The target was the flagellar secretion chaperone FliS: MQNNLAYNAYSQNQAGIESPQKLIEMLYEGILRFCARAKVAIRNEDIEQRVYFVKRTTAIFIELINTLDYEKGGEVAHYLSGLYTREIQLLSLANLENNEDRINEVINVTKGLLEAWREVHNNETVAQ

The starting design was a 64-residue minibinder: MLDLDDPDDLEEILKLMRKNGGAQIPSAEVFAALIEVGIEVFKDDEEKSARLRDMLEDVKRAMQ

Modelled complex:
């Protein structure tokens, strides 16, 4: 479908979001917040809240997979797809096992991904 | 001022992601950093970590 550049540019400015990388950062930050809440739910033995926040987190990873551009991204898209799929599997295991260590794995991966995007996005050299 | 706890705000971000199909295409420097996350994730899987280390070396060579 042919992209209407004038309308798309106008829509993005209306939303106040100019950088695609900021969208990724916001989604990763949401994942981290939902994971933290799922861990609290596990500690409180609150099954409904655990299931709810695991589902919310999983939905974000699914949308991240669904928005990958295989034609332009190539090898990058395949790598990220595999990594996000693994995170979904860990979240499923967290629910099955009632196991916050699985969620800690997701948190650690997501923090690493966020840091990778954030460091280069700031246009700074890698800090020493 | 988007709040991911608000389902409408999350849907707005996802809508923008769908319109920006290239959002997840990193620079070589970002890609190298993303691969290093995977190397740590798969450190107990010798075959996968070795493949990722090869990929990382290829990306770093392209950066020079």
């Amino acid at each position: 479908m042919q992209n209407n550049l004038a309308y798309n540019a106008y829509s993005q400015n209306q939303a106040g979001i100019e950088s695609p990388q900021k969208l990724i950062e916001m989604l990763y930050e949401g994942i981290l917040r939902f994971c933290a809440r799922a861990k609290v739910a596990i500690r409180n033995e609150d099954i409904e809240q655990r299931v709810y926040f695991v589902k919310r987190t999983t939905a974000i990873f699914i949308e991240l997979i669904n928005t990958l551009d295989y034609e332009k991204g190539g090898e990058v898209a395949h790598y990220l797809s595999g990594l996000y799929t693994r995170e979904i599997q860990l979240l499923s295991l967290a629910n099955l096992e009632n196991n916050e260590d699985r969620i800690n794995e997701v948190i650690n991966v997501t923090k690493g991904l966020l840091e990778a995007w954030r460091e280069v996005h700031n246009n700074e050299t890698v800090a020493q | 001022m988007l709040d991911l706890d608000d389902p409408d705000d999350l849907e707005e971000i996802l809508k923008l992601m769908r319109k920006n199909g290239g959002a997840q295409i990193p620079s070589a420097e970002v890609f190298a950093a993303l691969i290093e996350v995977g190397i740590e994730v798969f450190k107990d899987d010798e075959e996968k970590s070795a493949r990722l280390r090869d990929m990382l070396e290829d990306v770093k060579r392209a950066m020079q």

The site was mostly helical. The binder's first helix lay along target Leu23, Leu27 and Ile60, the following loop passed target Thr67, and the second helix met target Tyr79, Leu113 and Trp117. All structures and binding effects here were computed rather than measured.

## Variant 1

The swaps p.Leu10Phe and p.Met17Leu changed the binder's first helix. Leu10 had touched target Ile60, and Met17 target Leu23, Ile24, Leu27 and Thr67. Per the model, the pair probably boosted affinity over the start, and it became the running best.

Phe10 added target Phe34, Arg56 and Ala59, while Leu17 traded target Ile24 for Glu63 and Leu64. Fuller hydrophobic packing may explain the gain, but neither swap was tested alone.

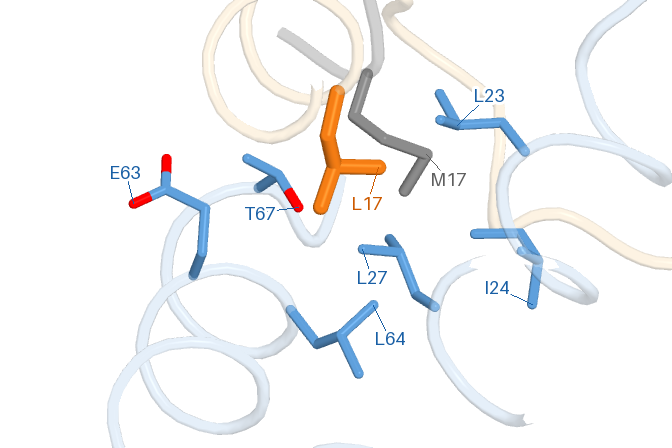
The p.Met17Leu swap, old side chain gray and new orange, with target Leu23, Leu27, Leu64 and Thr67 in blue. Here and below, any dashes link polar atoms that lie close in one sampled model; the text goes by what most predictions agree on, which may be fewer bonds.

## Variant 2

In the second helix, p.Phe42Tyr added a hydroxyl to a ring that had rested against target Leu83 and Arg86. Once it was made, the binder was predicted to grip more tightly than the running best, and the swap was kept.

Tyr42 retained only target Arg86, so its contacts did not explain the gain. A more polar ring may suit that charged neighbor.

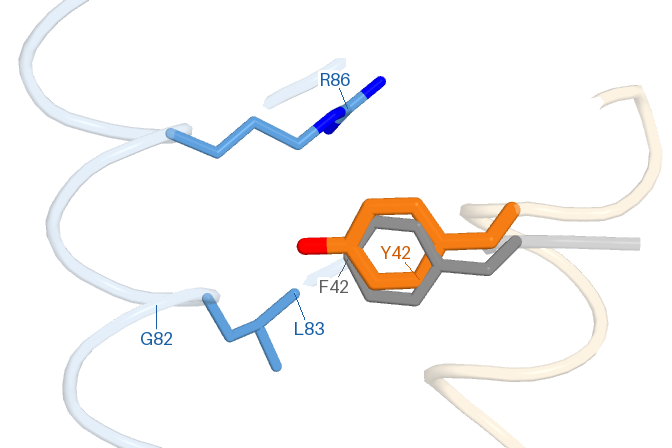
The p.Phe42Tyr swap beside target Gly82, Leu83 and Arg86.

## Variant 3

This variant combined p.Gly21Pro in the connecting loop with p.Phe31Arg in the second helix. Gly21 had grazed target Thr67 and Asp69, and Phe31 had lain against target Glu75 and Val76. The binder's modeled hold was stronger, and both swaps were carried forward.

Arg31 kept target Val76 and hydrogen-bonded to the backbone of target Lys72, while Pro21 made the same faint contacts as glycine. Proline may have stiffened the loop, or arginine may have suited the acidic surroundings; their effects were not separated.

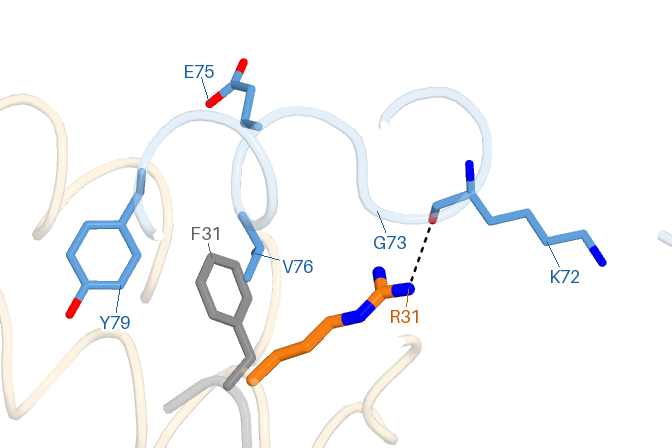
The p.Phe31Arg swap near target Lys72, Glu75 and Val76.

## Variant 4

The swap p.Asp5Gly removed a loop side chain salt-bridged to target Arg33 and Arg37, and p.Lys19Thr replaced a first-helix residue that brushed target Tyr7 and Asn8. For this variant, predicted binding strength stayed about level, and the running best stood.

Gly5 lost the bridges and Thr19 had no lasting partner. Binder Asp3 formed a salt bridge with target Arg33, which may have compensated.

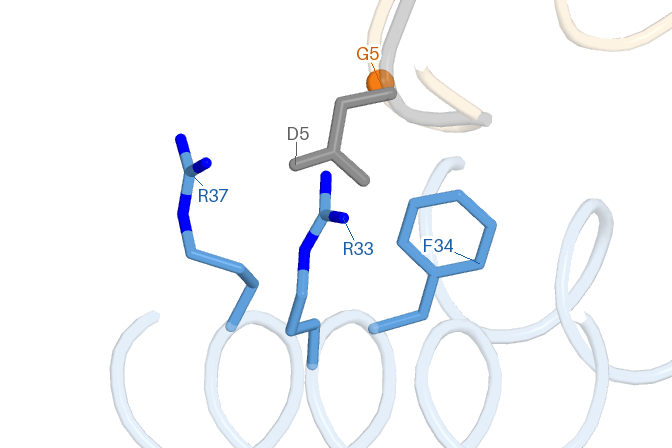
The p.Asp5Gly swap with target Arg33, Phe34 and Arg37.

## Variant 5

Near the binder's N-terminus, p.Leu2Glu put a charge where leucine had touched target Ala15. The modeled complex suggested essentially unchanged binding, and the swap was not kept.

Glu2 made no stable contact, so the leucine's packing probably contributed little.

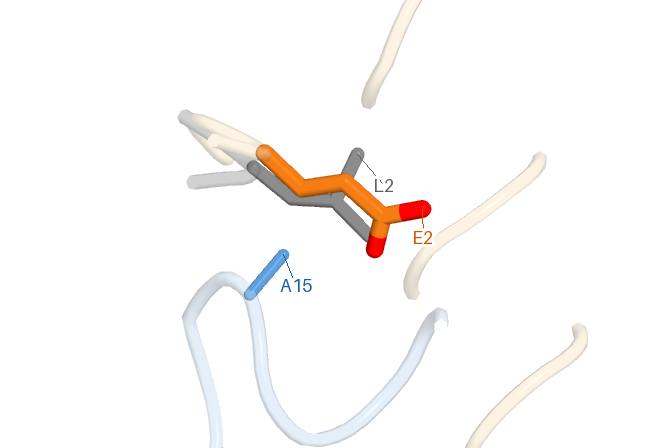
The p.Leu2Glu swap beside target Ala15.

## Variant 6

Two loop swaps came together, p.Leu2Phe and p.Gln24His. Leu2 had touched target Ala15. Gln24 had nestled against target Ile24, Leu64 and Leu68, hydrogen-bonding to target Thr67 and the Leu64 backbone. Per the model, the pair probably lowered affinity, and it was dropped.

Both new residues preserved the packing, but His24 lost the hydrogen bonds. A rigid ring may not reach where glutamine's amide did, though a cost from Phe2 could not be excluded.

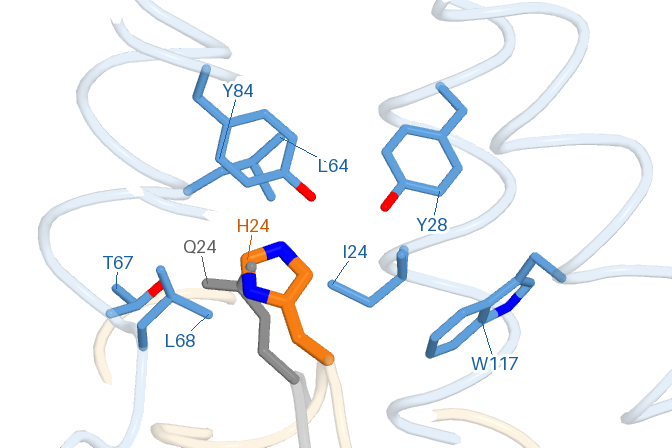
The p.Gln24His swap among target Ile24, Leu64, Thr67 and Leu68.

## Variant 7

In the connecting loop, p.Ile25Thr placed a smaller, polar residue where isoleucine had met target Asp69 and Lys72. With it, the binder was expected to grip about as tightly as the running best, which was retained.

Thr25 kept only target Lys72, and binder Arg31 lost its hydrogen bond to that residue. Neither this bond nor isoleucine's bulk seemed essential.

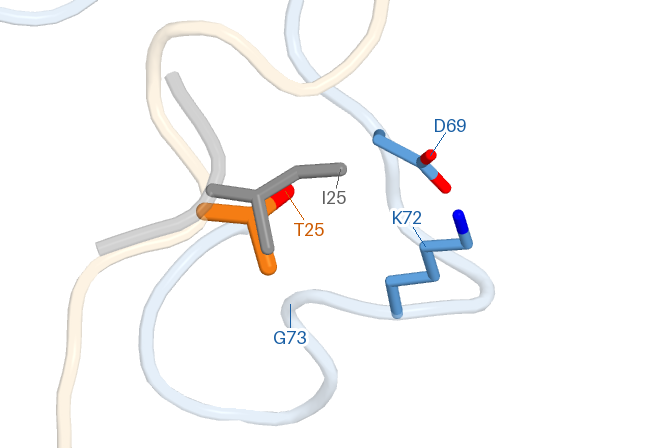
The p.Ile25Thr swap near target Asp69, Lys72 and Gly73.

## Variant 8

The swap p.Leu17Arg replaced a first-helix leucine seated among target Leu23, Leu27, Glu63, Leu64 and Thr67. In this variant, the binder's predicted hold was far weaker, and leucine stayed.

Arg17 touched target Leu23, Ile24 and Leu27 and hydrogen-bonded to target Thr67. That bond probably could not repay the cost of burying a charge among hydrophobic side chains.

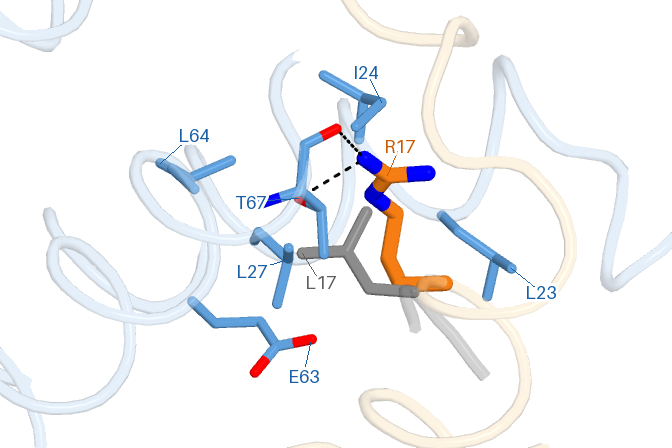
The p.Leu17Arg swap among target Leu23, Ile24, Leu27 and Thr67.

## Variant 9

Here p.Pro7Phe in the first helix accompanied p.Tyr42Val in the second. Pro7 had skimmed target Tyr52 and Arg56, while Tyr42 had leaned on target Leu83 and Arg86. Computed binding strength shrank sharply, and neither swap was kept.

Phe7 remained peripheral, and Val42 had no steady partner. Valine's short reach and poor helix propensity were plausible causes, although replacing the proline may also have mattered.

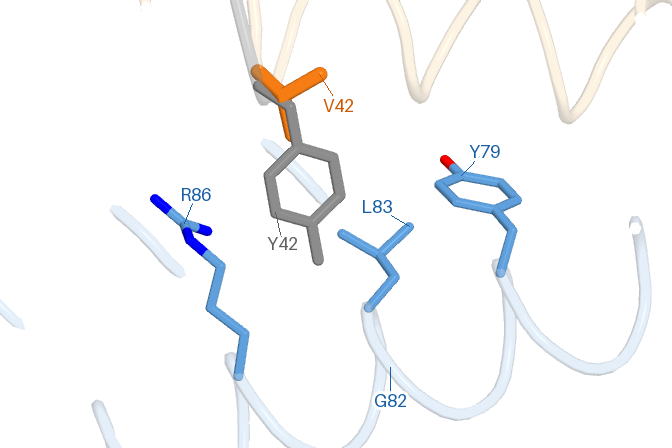
The p.Tyr42Val swap with target Tyr79, Leu83 and Arg86.

## Variant 10

Both p.Pro7Leu and p.Phe10Arg lay in the first helix. Pro7 had lightly touched target Tyr52 and Arg56, and Phe10 had sat against target Phe34, Arg56, Ala59 and Ile60. The modeled complex suggested much looser binding than the running best, and the pair was discarded.

The binder shifted on the target. Leu7 had no lasting contact, and Arg10 formed a salt bridge with target Glu105, close to the like charge of target Arg86. The ring's former patch, largely nonpolar and edged by a positive charge, probably disfavored arginine, though that swap was not isolated.

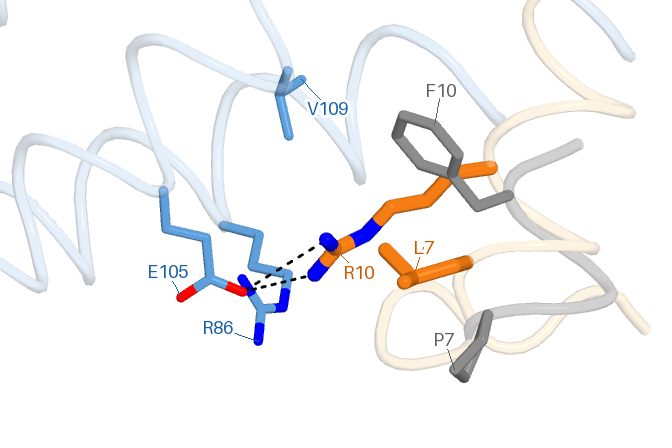
The p.Phe10Arg and p.Pro7Leu swaps with target Arg86, Glu105 and Val109, the old binder overlaid on the new pose.

## Variant 11

The swaps p.Leu4Tyr and p.Leu16Phe introduced aromatic rings. Leu4, in the N-terminal loop, had contacted target Leu27 and Gly30; Leu16, in the first helix, target Ser11 and Leu23. Once both were made, the binder was predicted to grip far more loosely, so the leucines remained.

The binder moved, leaving Tyr4 grazing target Arg56 and Phe16 on target Leu23, while binder Phe10 lost target Arg56 and Ala59. One or both rings may have been too bulky for the original fit.

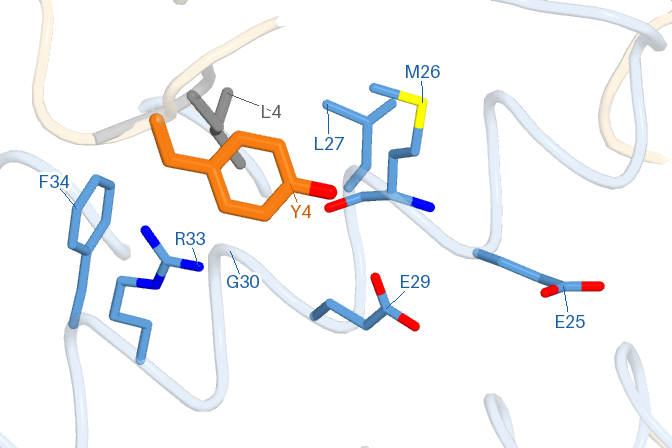
The p.Leu4Tyr swap near target Leu27, Gly30 and Phe34.

## Variant 12

This variant shortened two side chains through p.Arg18Ala and p.Ile25Val. Arg18, in the first helix, had formed a salt bridge with target Glu63, and Ile25 had touched target Asp69 and Lys72. The modeled hold was about unchanged, and neither swap was adopted.

Ala18 lost the bridge, and Val25 only brushed target Gly73, Val76 and Leu80. The bridge probably added little, as is common where water competes for the charges.

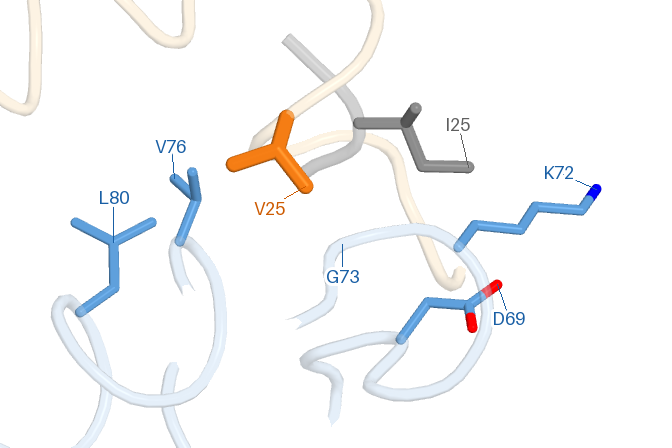
The p.Ile25Val swap with target Asp69, Lys72, Gly73, Val76 and Leu80.

## Variant 13

The swap p.Leu17Trp enlarged the residue facing target Leu23, Leu27, Glu63, Leu64 and Thr67. For this variant, predicted binding strength shrank, and the running best stood.

Trp17 exchanged target Glu63 for Ile24 and hydrogen-bonded to target Thr67, but binder Leu16, Ala23 and Arg31 lost contacts. The large indole probably crowded a space better sized for leucine.

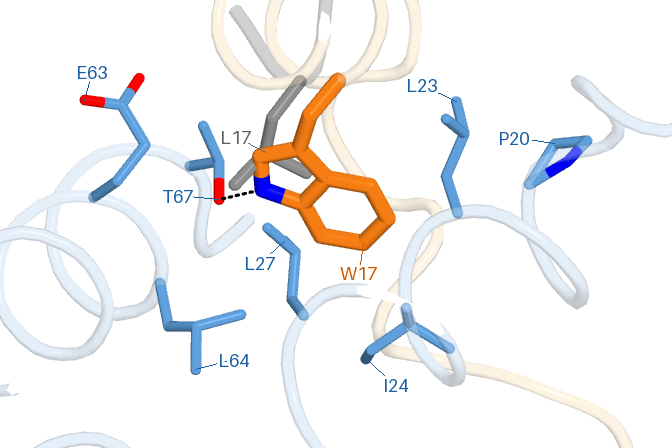
The p.Leu17Trp swap among target Leu23, Ile24, Leu27, Leu64 and Thr67.

## Variant 14

In the second helix, p.Gly38Met replaced a glycine whose backbone had hydrogen-bonded to target Tyr79. The modeled complex suggested tighter binding, and this variant became the running best.

Met38 lay against target Tyr79 and Leu83. It likely filled hydrophobic space that glycine had left empty, and may also have steadied the helix.

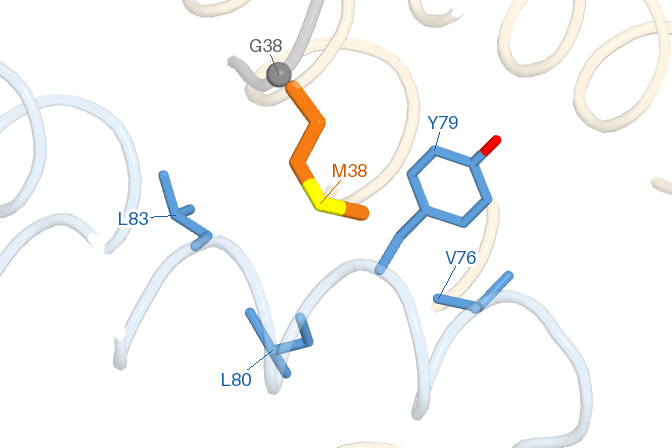
The p.Gly38Met swap beside target Val76, Tyr79, Leu80 and Leu83.

## Variant 15

Together, p.Phe10Leu and p.Tyr42Phe restored two starting residues. Phe10 had contacted target Phe34, Arg56, Ala59 and Ile60, whereas Tyr42 by now only skimmed target Gly82, Leu83 and Arg86. Per the model, the pair probably lowered affinity, and it was set aside.

Leu10 reached only target Ile60, while Phe42 settled against target Leu83 and Arg86. Reduced packing at position 10 was a plausible cause, but phenylalanine at 42 had already fared worse than tyrosine.

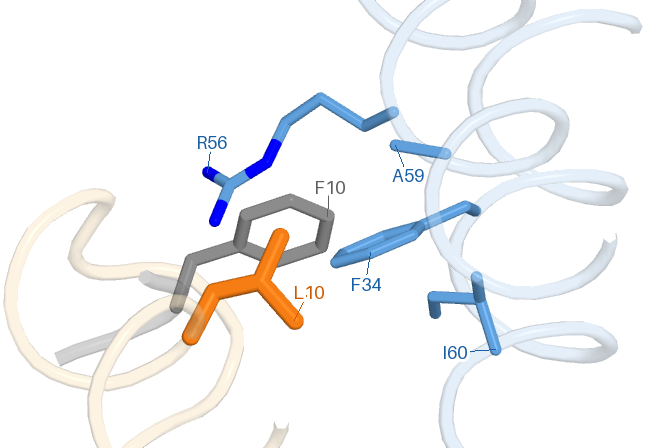
The p.Phe10Leu swap with target Phe34, Arg56, Ala59 and Ile60.

## Variant 16

This time p.Ile25Val came alone, with the loop's isoleucine now resting on target Gly73, Val76, Ala77 and Leu80. The binder was expected to grip about as tightly as the running best, so isoleucine stayed.

Val25 retained just target Gly73, which suggested that the extra packing counted for little.

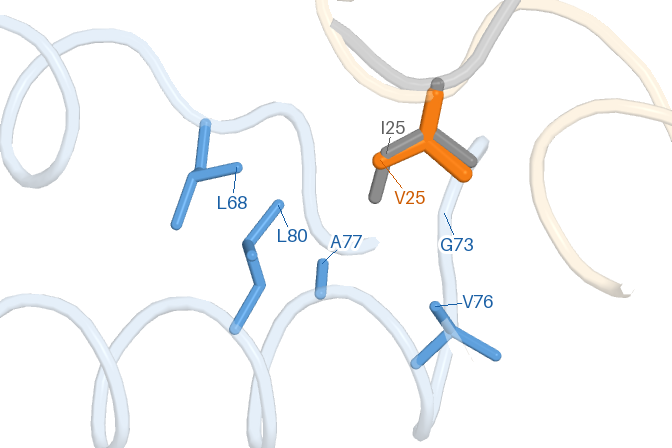
The p.Ile25Val swap near target Gly73, Val76, Ala77 and Leu80.

## Variant 17

The loop swap p.Ile25Leu was paired with p.Val30Ile in the second helix. Ile25 had touched target Gly73, Val76, Ala77 and Leu80, and Val30 target Trp117 and Val120. In this variant, the computed hold was about the same, and neither swap was kept.

Leu25 traded target Gly73 for Leu68, and Ile30 added target His121. Both positions appeared to tolerate similar aliphatic residues.

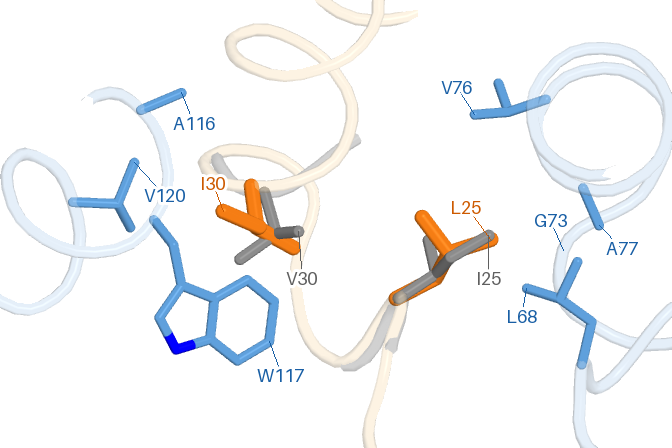
The p.Ile25Leu and p.Val30Ile swaps with target Leu68, Val76, Trp117 and Val120.

## The best design and what the predictions favored

The best design carried p.Leu10Phe, p.Met17Leu, p.Gly21Pro, p.Phe31Arg, p.Gly38Met and p.Phe42Tyr. Its interface was modeled with confidence, and its predicted binding was far stronger than the start's.

Its sequence was: MLDLDDPDDFEEILKLLRKNPGAQIPSAEVRAALIEVMIEVYKDDEEKSARLRDMLEDVKRAMQ

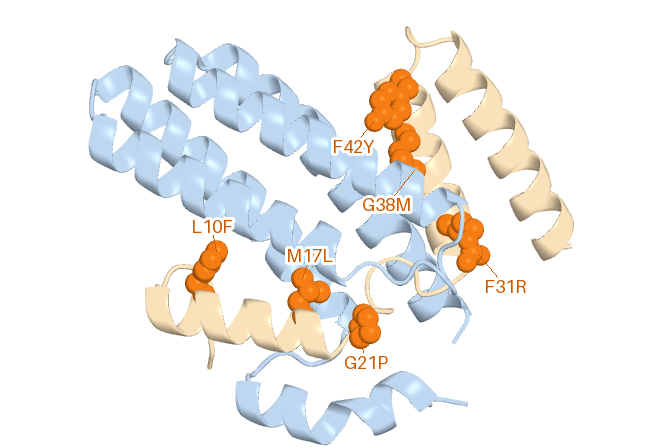
The whole final complex, target pale blue and binder pale orange, with side chains that differ from the start as orange spheres.

Against FliS, the predictions favored hydrophobic side chains sized to their space. Single swaps supported leucine at binder position 17, against target Leu23, Leu27 and Leu64; methionine at 38, against target Tyr79 and Leu83; and the more polar tyrosine at 42, near target Arg86. Paired swaps pointed less firmly to phenylalanine at binder position 10, a hydrogen-bonding glutamine at 24, leucines at 4 and 16, and Pro21 with Arg31.

Binder positions 2 and 25 were tolerant, and the salt bridges from binder Asp5 and Arg18 each seemed dispensable. The predictions argued against arginine or tryptophan at 17 and, from paired swaps only, against arginine at 10, histidine at 24, valine at 42, and aromatic rings at both 4 and 16.